Substitutions in an antibody Fv against a bacterial DUF3781 domain-containing protein

The binder covered a largely helical surface of the target, a bacterial DUF3781 domain-containing protein. Its heavy chain (HC) lay along one helix and the preceding loop, while its light chain (LC) reached the following loop and a helix near the N-terminus. Charged and polar side chains dominated this surface, with exposed leucines among them.

Target sequence: MNKEILLSNIDKIHTTKMGMDRIKKNLKLNTNDIIEYCKNKILDKNCNIYKQGKNWYCEINNIRITINAYSYTIITSHTIH

Starting design: VH: QVQLQESGPGLVKPSETLSLTCTVSGFSITGYHWHWVRQAPGKGLEWLGVIDEDGKKNYNTPFTSRLTISVDTSKNQFSLKLSSVTAADTAVYYCAREKLQALAHWGQGTLVTVSS VL: EIVLTQSPDFQSVTPKEKVTITCRASQSARIGLHWYQQKPDQSPKLLIKHRNKLLSGIPSRFSGSGSGTDFTLTINSLEAEDAATYYCQQSESYIETFGQGTKLEIK

All structures and outcomes were computed, and none was confirmed by experiment. Residues are numbered sequentially along each chain, without an antibody numbering scheme, and binder residues are marked HC or LC. Each trial was built on and compared with the incumbent, the best design up to that point.

1. In terms of predicted binding, leucine in place of HC Gly31 made the binder far inferior to the starting design, which remained the incumbent. The glycine, in CDR-H1, had only grazed target Thr31, and the variant could not be placed reliably on the target. The loop may have needed the small size or backbone freedom of glycine, but there were no dependable new contacts to show this.

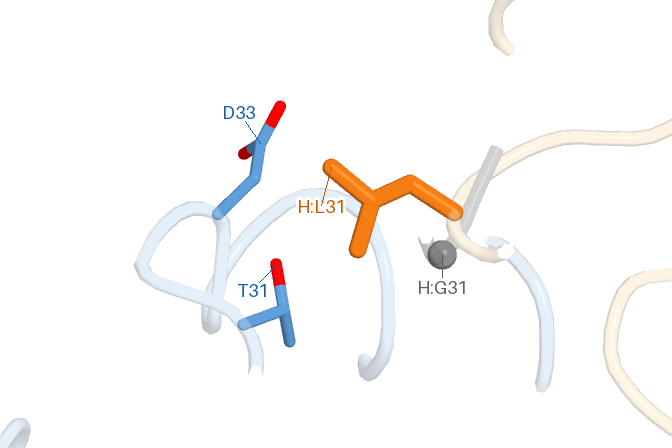
Leucine in place of HC Gly31, with the old side chain in gray, the new one in orange, and target Thr31 and Asp33 in blue. The close-ups each come from a single predicted structure, whose polar contacts are dashed; the discussion ignores those that don't recur across predictions.

2. With lysine in place of HC Tyr32, predicted binding went up sharply, and the variant became the incumbent. The CDR-H1 tyrosine had rested against target Asp33 and Glu36, whereas the lysine formed a salt bridge with Asp33. A positive charge apparently suited this acidic patch better than an aromatic ring, even though HC Gln101 lost its hydrogen bond to the backbone of target Leu43.

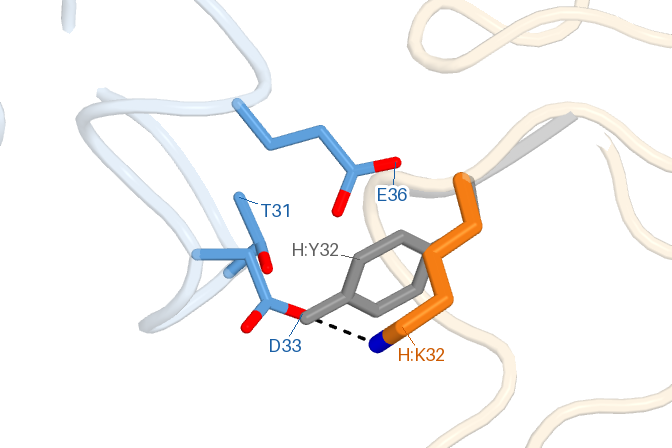
Lysine in place of HC Tyr32, shown with target Thr31, Asp33 and Glu36.

3. As for lysine in place of HC Leu100, modelled binding suffered severely, and the substitution was discarded. The CDR-H3 leucine had lain against target Lys39 and Leu43, and the variant had no trustworthy bound arrangement. A plausible reason was that a charge had been brought next to both a hydrophobic side chain and another positive charge.

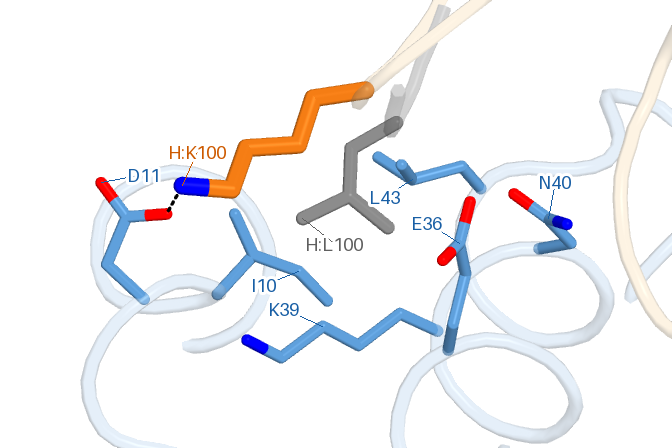
Lysine in place of HC Leu100, with target residues including Glu36, Lys39, Asn40 and Leu43.

4. With isoleucine in place of HC Thr30 and valine in place of HC Leu100, the computed interaction benefited, and both were carried forward. The CDR-H1 threonine had only skimmed the target, while isoleucine settled against target Asn30. Valine kept the contact with target Lys39 and exchanged Leu43 for Glu36. Target Leu43 now met LC Ile31, and its backbone accepted a hydrogen bond from LC Arg30, although LC Tyr94 lost its packing against target Asn46. The gain could not be assigned to either substitution alone.

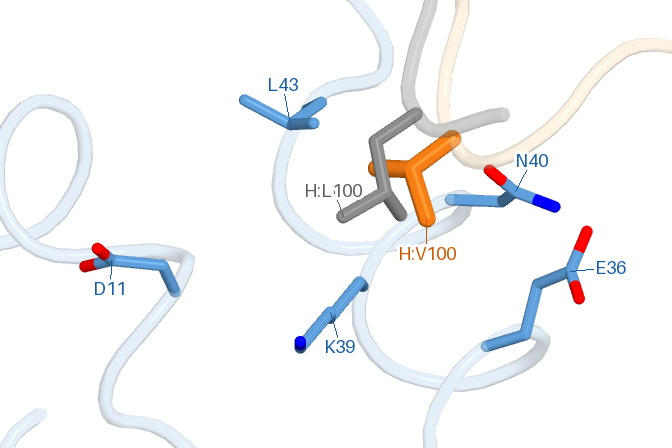
Valine in place of HC Leu100, with target residues including Glu36, Lys39 and Leu43.

5. Given isoleucine in place of HC Glu98 and serine in place of LC Glu92, expected binding was greatly diminished, and neither was kept. Before and after, the CDR-H3 position made only marginal contact with target Glu36 and Asn40, as did the CDR-L3 position with target Lys45. Some contacts were even gained elsewhere, so the contacts did not explain the loss.

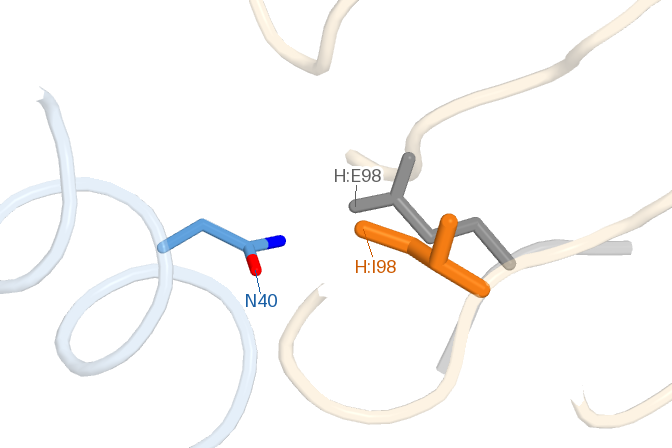
Isoleucine in place of HC Glu98, shown with target Asn40.

6. In terms of predicted binding, aspartate in place of HC Ile30 left the binder about on par with the incumbent, which was retained. The contact with target Asn30 disappeared, and the aspartate found no lasting partner. This suggested that packing at this position contributed little.

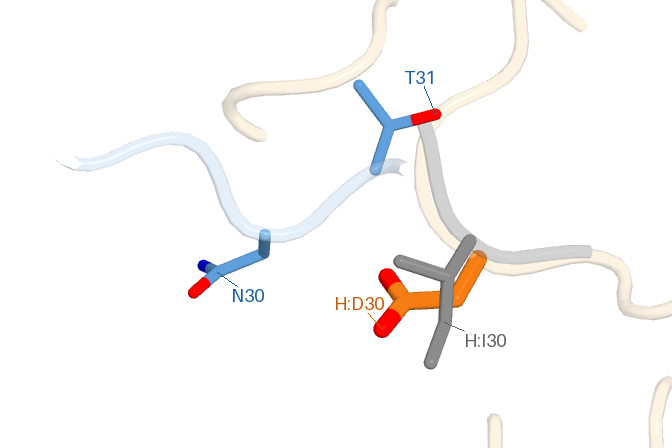
Aspartate in place of HC Ile30, shown with target Asn30 and Thr31.

7. With glutamate in place of HC Ile30 and tyrosine in place of HC His33, modelled binding went down steeply, and the pair was dropped. The glutamate merely brushed target Asn30 and Thr31, the tyrosine lay against target Asn40 as the histidine had, and LC Ile31 lost contact with target Leu43. Because an acidic residue had been tolerated at HC position 30, the larger ring was the likelier cause, although it was not tested alone.

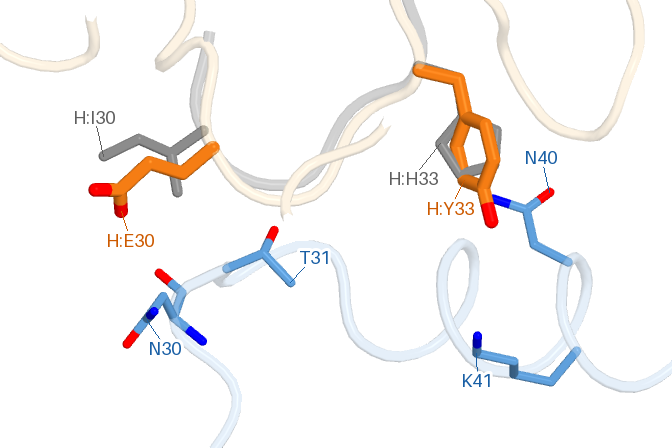
Glutamate in place of HC Ile30 and tyrosine in place of HC His33, shown with target Asn30, Thr31, Asn40 and Lys41.

8. In the case of lysine in place of HC Arg97 and threonine in place of LC Ile31, predicted binding suffered heavily, and the incumbent stood. The CDR-H3 arginine had formed a salt bridge with target Glu36, which the shorter lysine did not reproduce despite its matching charge. In CDR-L1, threonine gave up the hydrophobic contacts with target Leu7 and Leu43 and only grazed Ser8. Either loss, or both, could have been responsible.

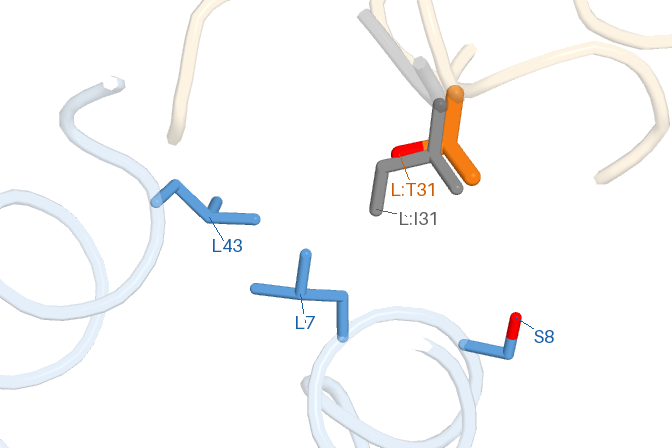
Threonine in place of LC Ile31, shown with target Leu7, Ser8 and Leu43.

9. The computed interaction between the target and the variant with phenylalanine in place of HC Gln101 suffered greatly, so glutamine stayed. The ring preserved this CDR-H3 position's contact with target Leu43 and added one with Asn40, which left the decline unexplained by contacts alone. A rigid, nonpolar ring may have fitted less well than a flexible amide.

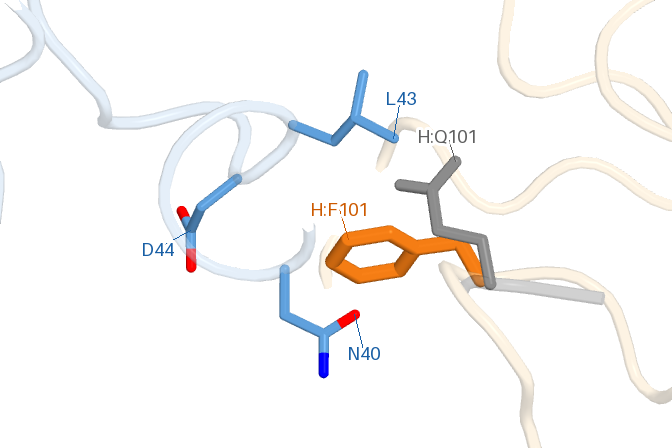
Phenylalanine in place of HC Gln101, shown with target Asn40, Leu43 and Asp44.

10. Given threonine in place of LC Tyr94, binding was expected to be much diminished, and the substitution was rejected. The CDR-L3 tyrosine had hydrogen-bonded to target Asp44 and Asn46 while lying against Asp44 and Lys45. Threonine held no stable contact, presumably because it was too short to bring its hydroxyl to this loop and had no ring to cover it.

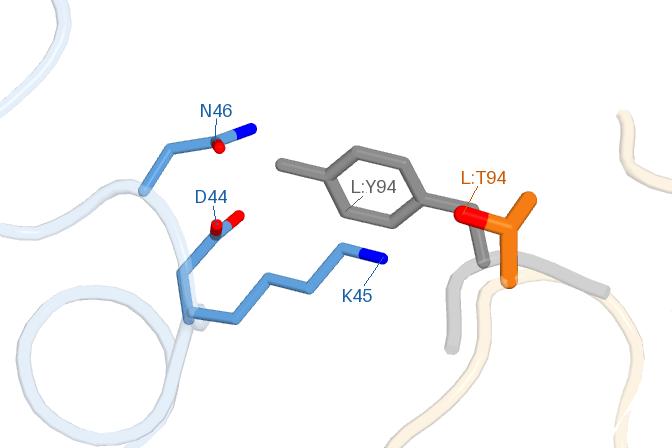
Threonine in place of LC Tyr94, shown with target Asp44, Lys45 and Asn46.

11. For binding the target, glycine in place of LC Arg30 was predicted to be inferior to the incumbent and was not kept. The CDR-L1 arginine had sat near the like charge of target Lys3, but it had also leaned on Leu7 and hydrogen-bonded to the Leu43 backbone. Glycine kept none of these contacts. Their loss apparently outweighed both the relief of repulsion and new contacts elsewhere, including hydrogen bonds to target Lys45 and Asn46.

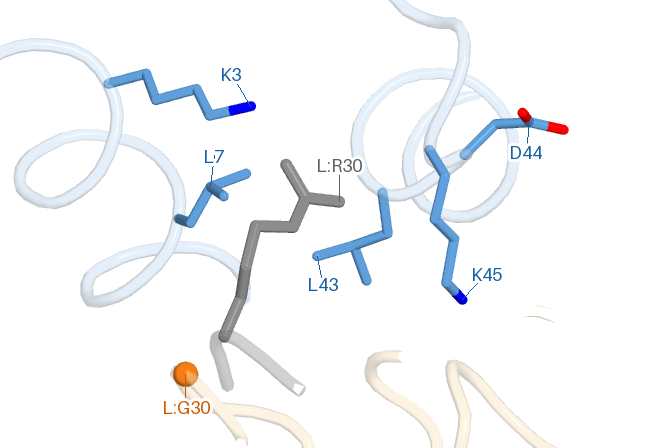
Glycine in place of LC Arg30, with target residues including Lys3, Leu7 and Leu43.

12. With serine in place of HC Arg97 and valine in place of LC Tyr94, predicted binding fell sharply, and neither was adopted. The arginine's salt bridge to target Glu36 and the tyrosine's hold on the target loop both vanished, although HC Lys32 gained a salt bridge to target Glu36. Trial 10 suggested that losing the tyrosine could have sufficed, so the arginine's share remained uncertain.

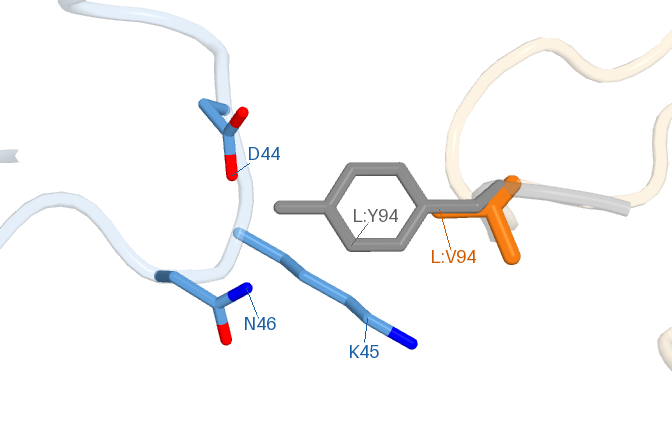
Valine in place of LC Tyr94, shown with target Asp44, Lys45 and Asn46.

13. As for methionine in place of HC Glu53 and threonine in place of HC Val100, modelled binding was essentially unaffected, and the incumbent remained. In CDR-H2, methionine stayed against target Tyr37 and traded a salt bridge with Lys41 for packing against Asn40 and Lys41. Threonine kept the contact with target Lys39 and hydrogen-bonded to Glu36. Meanwhile, HC Arg97 lost its salt bridge to target Glu36, and LC Ile31 parted from target Leu43. Gains and losses may have cancelled.

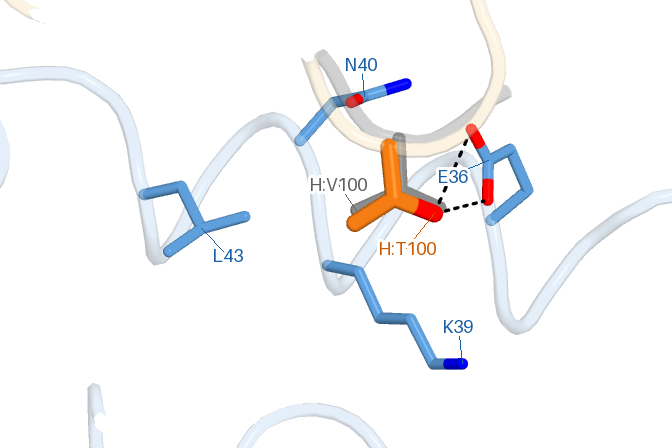
Threonine in place of HC Val100, shown with target Glu36, Lys39, Asn40 and Leu43.

14. With tryptophan in place of LC Arg30, the computed interaction suffered badly, and arginine was retained. The indole lay against target Lys3 and Glu4, abandoning Leu7 and the Leu43 backbone, and LC Tyr94 lost its packing against target Asp44. Together with the glycine result, this implied that the arginine's particular contacts were worth more than removing its charge.

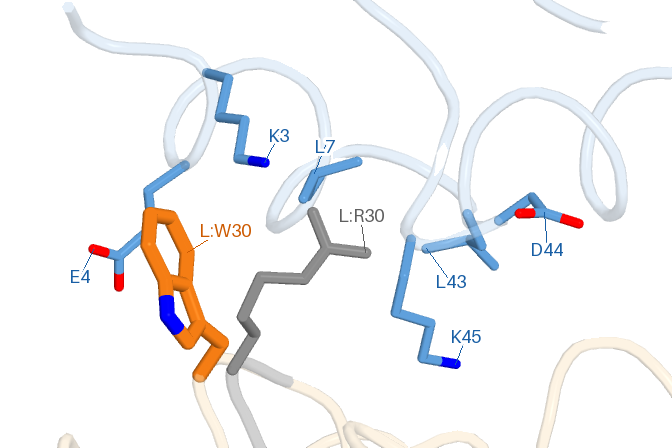
Tryptophan in place of LC Arg30, with target residues including Lys3, Glu4, Leu7 and Leu43.

15. Given glutamine in place of HC Glu53, expected binding was improved, and the variant became the incumbent. Glutamine gave up the salt bridge with target Lys41 but lay against Tyr37 and Asn40, hydrogen-bonding to Asn40 and to the Tyr37 backbone. Neighbouring HC Asp54 also gained packing and a hydrogen bond with target Tyr37. Unlike a carboxylate, an amide can donate hydrogen bonds as well as accept them, which probably suited this face of the helix.

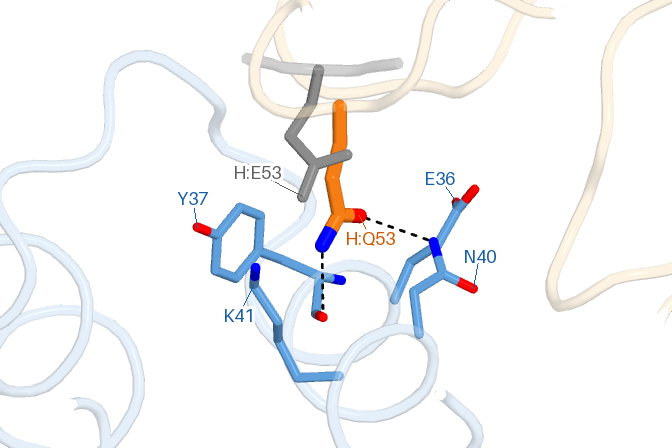
Glutamine in place of HC Glu53, shown with target Glu36, Tyr37, Asn40 and Lys41.

The best design overall differed from the start by HC Ile30, Lys32, Gln53 and Val100, with the LC unchanged. It was predicted to bind far better than the starting design, and its interface was modelled with confidence.

Final design: VH: QVQLQESGPGLVKPSETLSLTCTVSGFSIIGKHWHWVRQAPGKGLEWLGVIDQDGKKNYNTPFTSRLTISVDTSKNQFSLKLSSVTAADTAVYYCAREKVQALAHWGQGTLVTVSS VL: EIVLTQSPDFQSVTPKEKVTITCRASQSARIGLHWYQQKPDQSPKLLIKHRNKLLSGIPSRFSGSGSGTDFTLTINSLEAEDAATYYCQQSESYIETFGQGTKLEIK

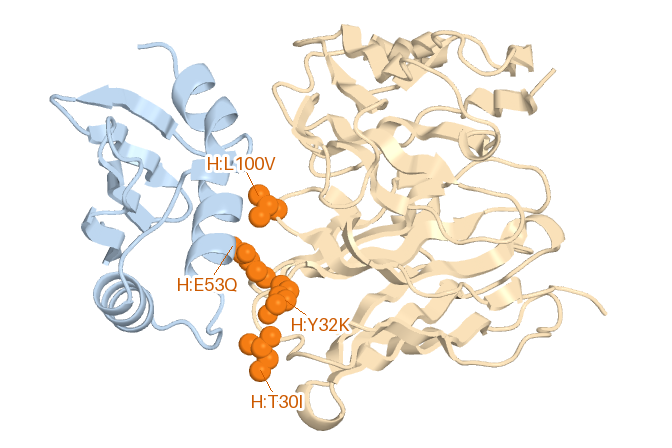
The whole final complex, with the target in pale blue, the binder in pale orange and the side chains that differ from the start as orange spheres.

On the HC side, the predictions favored a positive side chain at position 32 facing target Asp33, and an amide at position 53 against target Tyr37 and Asn40, with HC Asp54 pairing with target Lys41. HC position 100 accommodated uncharged side chains of modest size, while HC position 30 accepted either isoleucine or aspartate. On the LC side, they favored tyrosine at position 94 for the target loop from Asp44 to Asn46, and arginine at position 30 for target Leu7 and the Leu43 backbone.

HC His33, HC Arg97 and the hydrophobic LC Ile31 appeared worth keeping, as did HC Glu98 and LC Glu92, although each was changed only as part of a pair. The salt bridges from LC Lys49 and LC Arg51 to target Asp11 and Glu4 went untested. The predictions disfavored leucine at HC position 31, a positive charge at HC position 100, bulky aromatic rings at HC position 101 or LC position 30, and short side chains at LC positions 30 and 94.